# Shaping a nanobody against an FMN-binding protein

Our target is the pyridoxamine 5'-phosphate oxidase-related FMN-binding protein from Sphingobacteriaceae.

Here is its sequence: MENNHDSSVENLKGQEAIEKLNTLVEKAKTCFFCTGIKTGIPANAIPMTALEVDDRGNIWFISKKDSTKNKDIEQDPFTHLFFQGSTYSNFLSVYGISEIIIDQNKLDKLWDSSFNTWFESKEDPNITLIKLIPSEAHYWESKNGHLITLAQIALSGFLGEANDVGREGDLEI

And here is our starting nanobody, numbered sequentially along the chain: QVQLQESGGGLVQAGGSLRLSCAVSGITVSRAIMYWYRQAPGKQRELVAIIVNEIETIYADSAKGRFTISRDNTKNTVYLQMDNLKPEDTAVYYCNARRRLAEYWGQGTQVTVSS

All structures and binding changes here are computational predictions, unconfirmed by measurement.

## CDR3 beside target F78

We begin with R98Q, in the binder's CDR3, where the arginine rests against target F78. For this variant, the interface is predicted to bind better, so it becomes the current lead. Glutamine keeps the F78 contact and hydrogen-bonds to target K38, while binder R31 gains a salt bridge to target E172. A neutral amide probably makes a better neighbor for that lysine than another positive charge does.

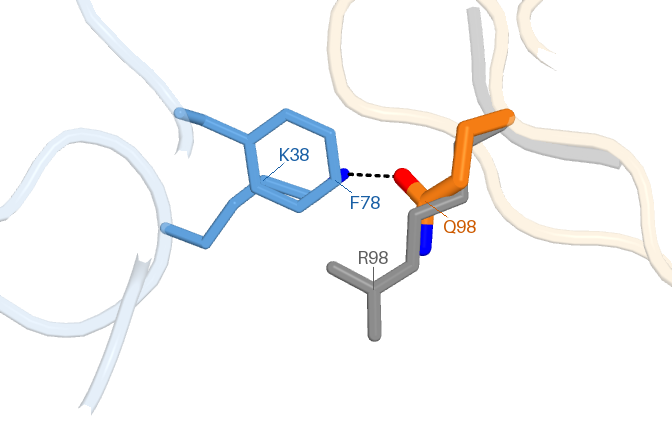
R98Q beside target K38 and F78, with the old side chain gray, the new one orange and target residues blue. Throughout, dashed lines are the polar contacts of just the one model drawn; only those that persist from model to model count as bonds in the text.

## CDR2 on the target's strands, and the flanking loops

Now take I50P, in CDR2, where the isoleucine only grazes target I97. The prediction marks it as strongly affinity-reducing, and no reliable bound arrangement emerges. So slight a contact hardly explains that. Proline may instead distort the backbone supporting the loop.

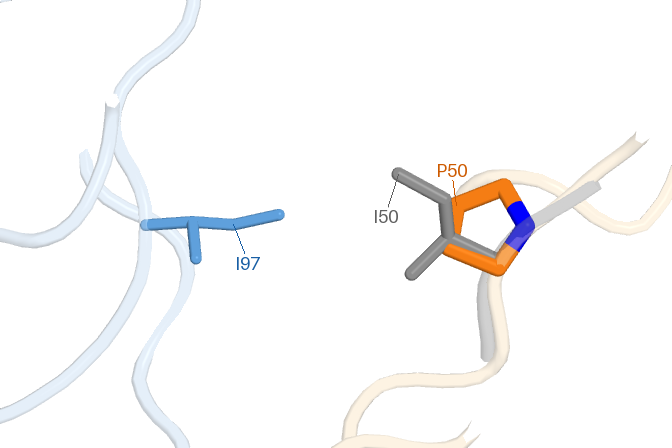
I50P near target I97, with the variant laid onto the earlier design's pose.

V52I adds a carbon to a CDR2 valine nestled against target I97, I133 and S135. Following this substitution, the target is expected to be bound less well than by the current lead. Isoleucine touches the same residues, but binder I33 picks up target I97 and binder I58 loses target E99. The extra bulk may nudge its neighbors out of place.

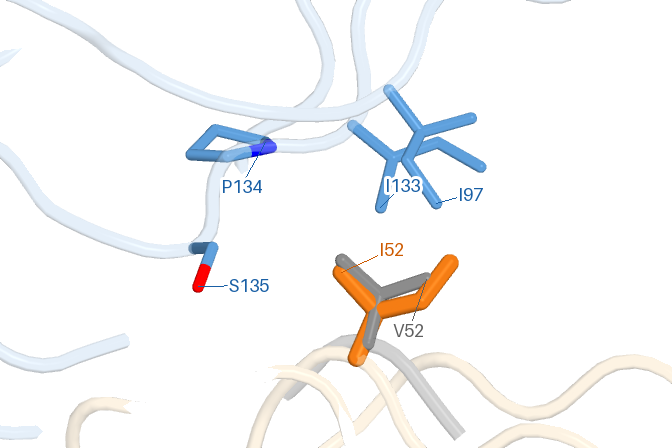
V52I among target I97, I133, P134 and S135.

V52F/E56Y changes that valine along with binder E56, which forms a salt bridge with target R56, hydrogen-bonds to target N58 and lies against target I133. This variant is computed as a large regression from the current lead, with no convincing docking. Crowding or the lost charge could be responsible, and this pair cannot separate them.

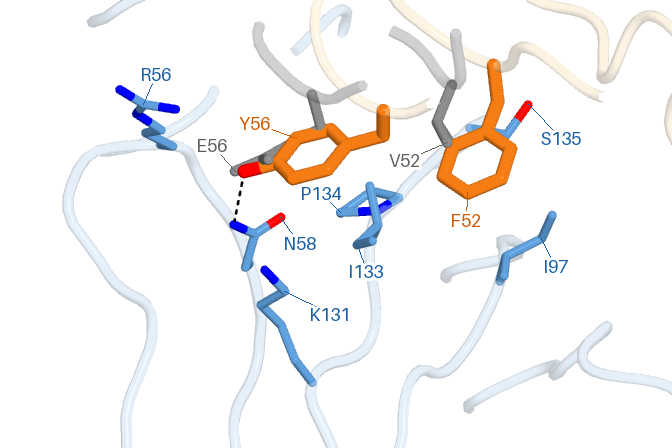
V52F/E56Y with target R56, N58, I97, I133 and S135.

Next, I58L moves the branch point of a CDR2 side chain that sits against target E99 and I133. Its predicted effect on binding is strongly unfavorable. The complex is too uncertain for contacts to explain why, although such similar chemistry points toward shape.

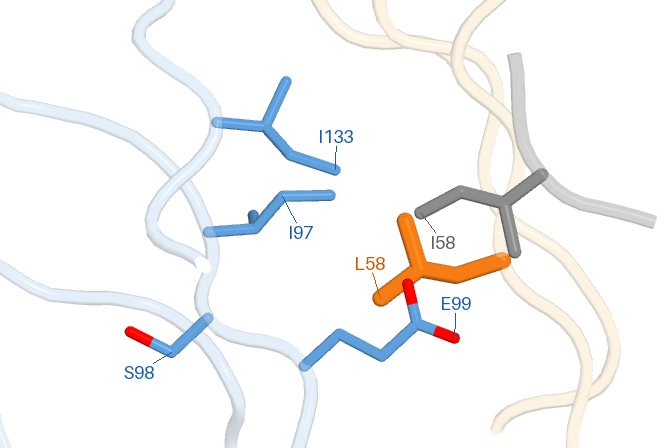
I58L beside target I97, S98, E99 and I133.

Y35F/I58S puts serine at that same position and removes the hydroxyl from CDR1's Y35, which brushes target F78 and I97. For this variant, the modelled interface binds far worse, and the binder has no dependable placement. Losing hydrophobic surface at 58 is a plausible cause, but neither substitution is tested alone.

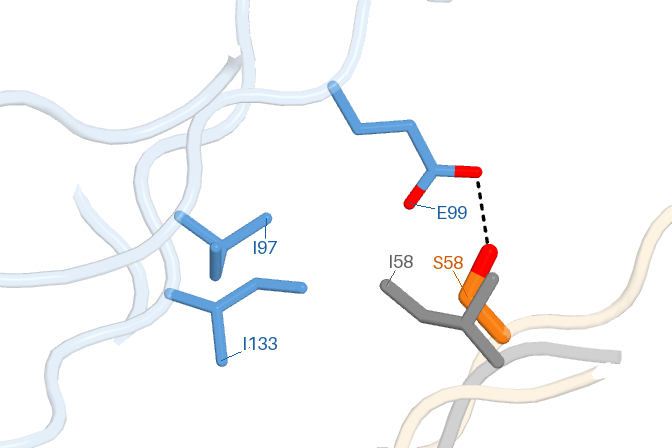
The I58S part of Y35F/I58S, with target I97, E99 and I133.

Back in CDR3, Q98I replaces the glutamine that hydrogen-bonds to target K38 and touches target F78. We get a prediction of sharply reduced affinity, without a trustworthy complex. Isoleucine cannot make that hydrogen bond, and its branching near the backbone may fit poorly here.

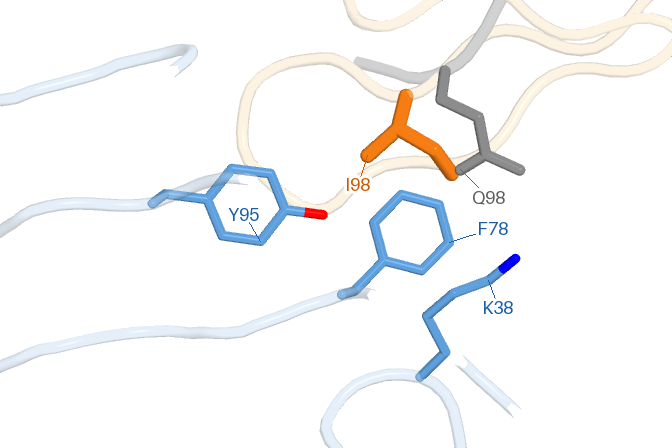
Q98I near target K38, F78 and Y95.

Now we see E56Y alone, replacing the binder glutamate that engages target R56, N58 and I133. Following it, we expect the target to be held far more weakly than by the current lead. No clear binding geometry appears, even with binder V52 intact. The likely problem is a bulky, neutral ring where a carboxylate paired with arginine.

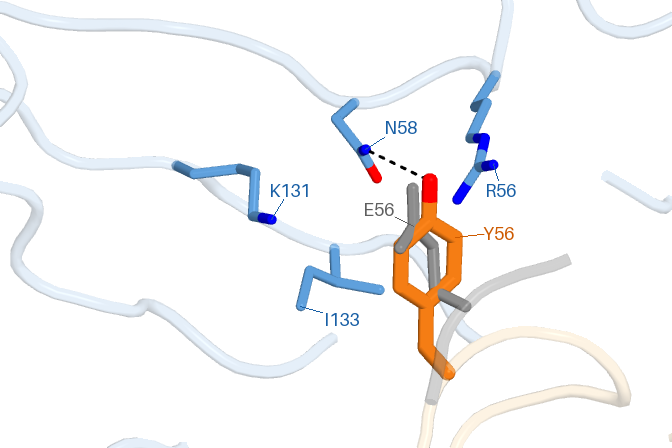
E56Y with target R56, N58, K131 and I133.

E56Q/Q98Y turns that glutamate into an amide and puts a ring at the binder position facing target K38 and F78. The computed result is a large step back from the current lead, with the docking unresolved. Glutamine preserves size but loses charge, which fits a need for the salt bridge, though the tyrosine could also be responsible.

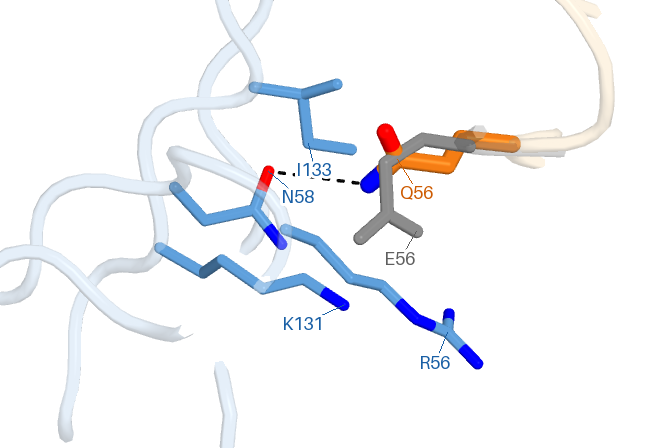
The E56Q part of E56Q/Q98Y, with target R56, N58, K131 and I133.

Y35L/L101Y changes the binder tyrosine that skims target F78 and I97, and a CDR3 leucine now resting on target K38. The predicted effect on binding is about nil, so we keep the current lead. Binder L35 meets target F78, while Y101 finds no lasting partner. Elsewhere, binder E56 gains a salt bridge to target K131 and binder R31 loses one to target D170. Such trades may simply cancel.

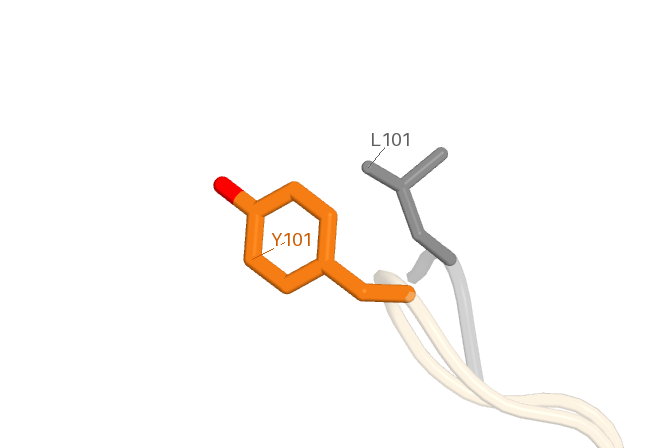
L101Y, with the old binder laid onto the new pose and no target residue close enough to draw.

## Around the target's C-terminal tail and S135

R31N/R99Y replaces binder arginines that form salt bridges, R31 in CDR1 with target D170 and E172, and R99 in CDR3 with target E136. For this variant, the interface is predicted to bind far worse, and we have no reliable structure to inspect. Removing both charges together probably weakens attraction to these acidic residues.

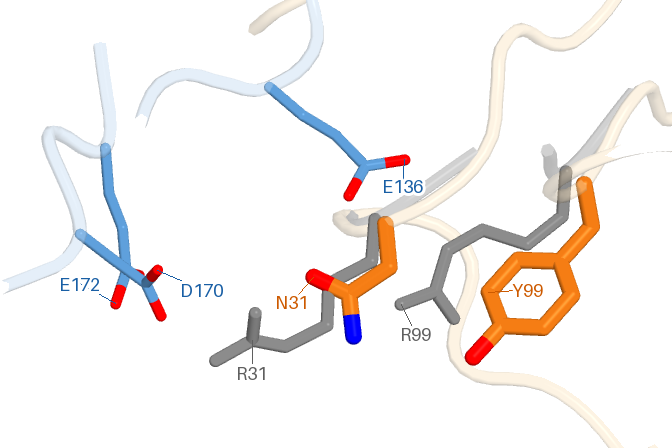
R31N/R99Y laid onto the earlier design's pose, with target E136, D170 and E172.

V52H returns us to the binder valine against target I97, I133 and S135. The calculation calls it strongly affinity-reducing and leaves the binder's placement uncertain. Histidine is both larger and more polar. Taken with isoleucine and phenylalanine, it suggests a site with little spare room.

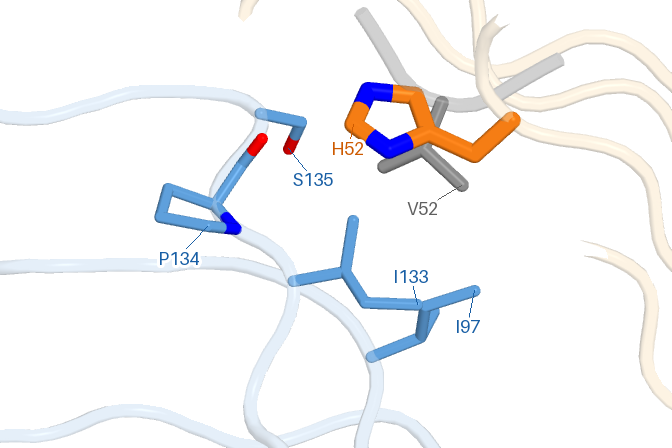
V52H among target I97, I133, P134 and S135.

E54A/I55L changes neighbors in CDR2. Binder E54 lies against target I173, their backbones hydrogen-bonded, while binder I55 touches target R56 and makes a backbone hydrogen bond to it. Following these substitutions, the target is expected to be bound better than by the current lead, and we carry both forward.

The backbone bonds survive. Binder A54 gives up the packing against target I173, but L55 now reaches it as well as target R56. Binder R31 loses its bridge to target E172, and binder Q98 its bond to target K38. Leucine's reach may help, as may removing a negative charge near the acidic tail; we cannot divide the credit.

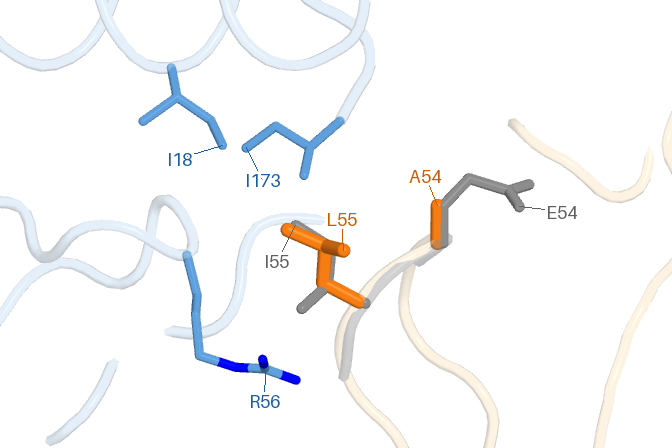
E54A/I55L with target I18, R56 and I173.

Consider R31T/N53Y. Binder R31 still pairs with target D170, and N53, in CDR2, hydrogen-bonds to the backbone of target P134 and touches target I173. The variant is modelled as a major regression from the current lead, with no credible complex. Tyrosine may be too large to reproduce asparagine's bond, and the missing salt bridge could contribute.

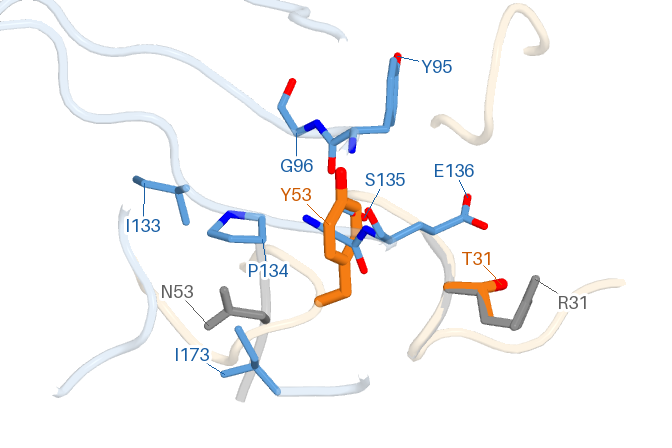
R31T/N53Y laid onto the earlier design's pose, near target Y95, P134, S135, E136 and I173.

## The surface around target F78 and I97

I33M/Y35G lies in CDR1, where I33 contacts target F78, I97 and S135, and Y35 only just reaches the first two. The predicted effect on binding is favorable, and this becomes the current lead.

Methionine keeps isoleucine's partners, and glycine makes no consistent contact. Binder I50 and I58 now settle against target I97, with I58 also gaining target I133. Meanwhile binder R31 and R99 lose their salt bridges, and binder Q98 leaves target F78. A flexible methionine and the removal of a ring may together let the hydrophobic surfaces close up.

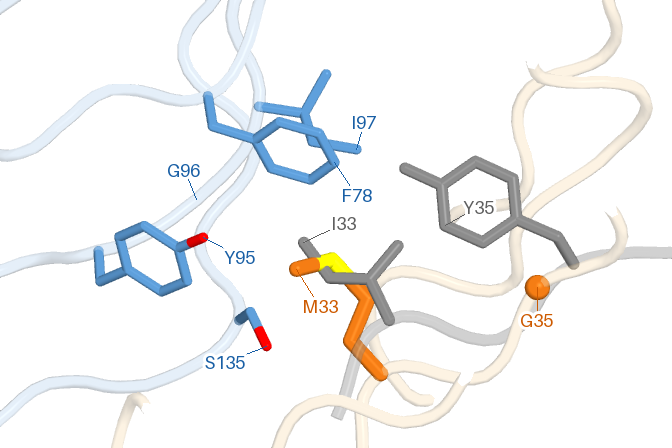
I33M/Y35G with target F78, Y95, G96, I97 and S135.

A54E/Q98R restores two starting residues. At this point binder A54 shares a backbone hydrogen bond with target I173, and binder Q98 hydrogen-bonds to target Y95. For this variant, the computed interface binds far worse.

Yet those bonds persist, binder E54 and R98 add packing against target I173 and F78 respectively, and binder R99 regains target E136. Binder L55, however, loses target I173, and binder E103 loses a salt bridge to target K38. The contacts alone don't explain so large a drop. Placing like charges near the target's acidic tail and K38 might.

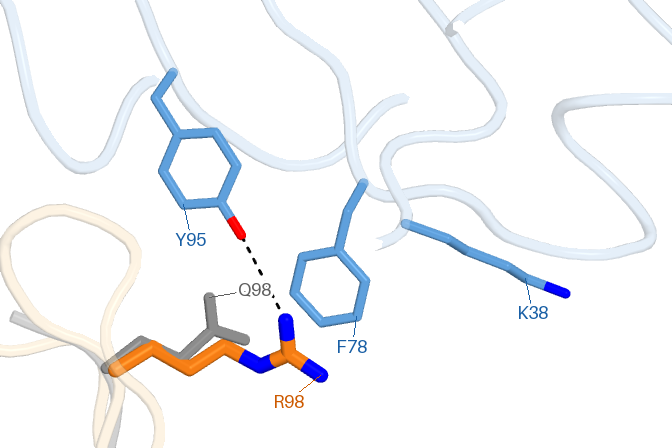
The Q98R part of A54E/Q98R, with target K38, F78 and Y95.

I58Y/R99K changes the binder isoleucine lying across target I97, E99 and I133, and an arginine that now scarcely reaches target E136. It is predicted to be roughly affinity-neutral, so the current lead stays.

Binder Y58 trades target I133 for P77, and K99 remains marginal. Binder K64 gains a salt bridge to target E99, while binder M33 and I50 lose target I97, so gains may offset losses. Position 58 evidently can take a ring in this setting, despite leucine's poor showing in an earlier one.

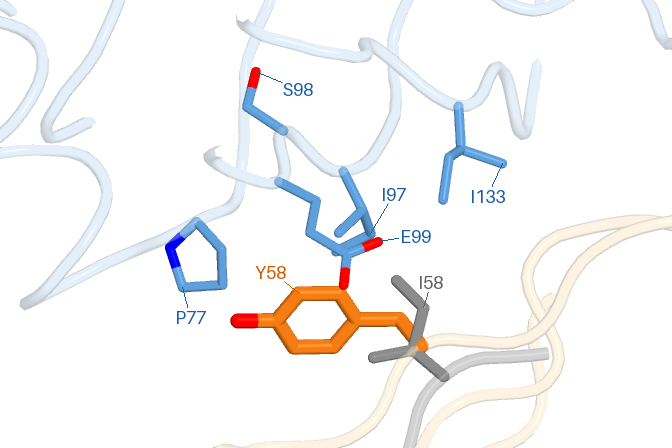
The I58Y part of I58Y/R99K, with target P77, I97, S98, E99 and I133.

## The whole interface

Our best design carries I33M/Y35G/E54A/I55L/R98Q. It is predicted to bind far better than the start, with a confidently modelled interface.

Here is its sequence: QVQLQESGGGLVQAGGSLRLSCAVSGITVSRAMMGWYRQAPGKQRELVAIIVNALETIYADSAKGRFTISRDNTKNTVYLQMDNLKPEDTAVYYCNAQRRLAEYWGQGTQVTVSS

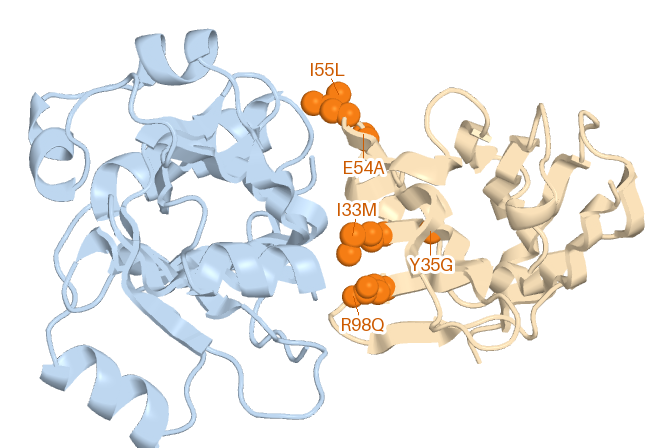
The final complex, with the target pale blue, the binder pale orange and side chains that differ from the start as orange spheres.

So what does this target want? The predictions favor hydrophobic cover over target F78, I97 and I133, supplied by binder M33, I50, V52 and I58, with a compact valine at 52 and with M33 accompanied by G35. Beside that patch, they favor binder E56's carboxylate facing target R56 and N58, and binder N53's small amide at the backbone of target P134. Near target I173, they prefer the uncharged binder pair A54 and L55 with its backbone hydrogen bonds. In CDR3, they favor a neutral, polar Q98, which ends up bonded to target Y95, while binder L101 covers target H80 and Y95 and binder E103 pairs with target K38.

On the binder, the predictions argue against proline at 50, extra bulk at 52, tyrosine at 56, leucine at 58, isoleucine at 98, and restoring the charges at 54 and 98 together. The salt bridges from binder R31 and R99 can lapse as packing improves, but variants that replace them with uncharged residues, always in paired substitutions, are predicted to fare poorly.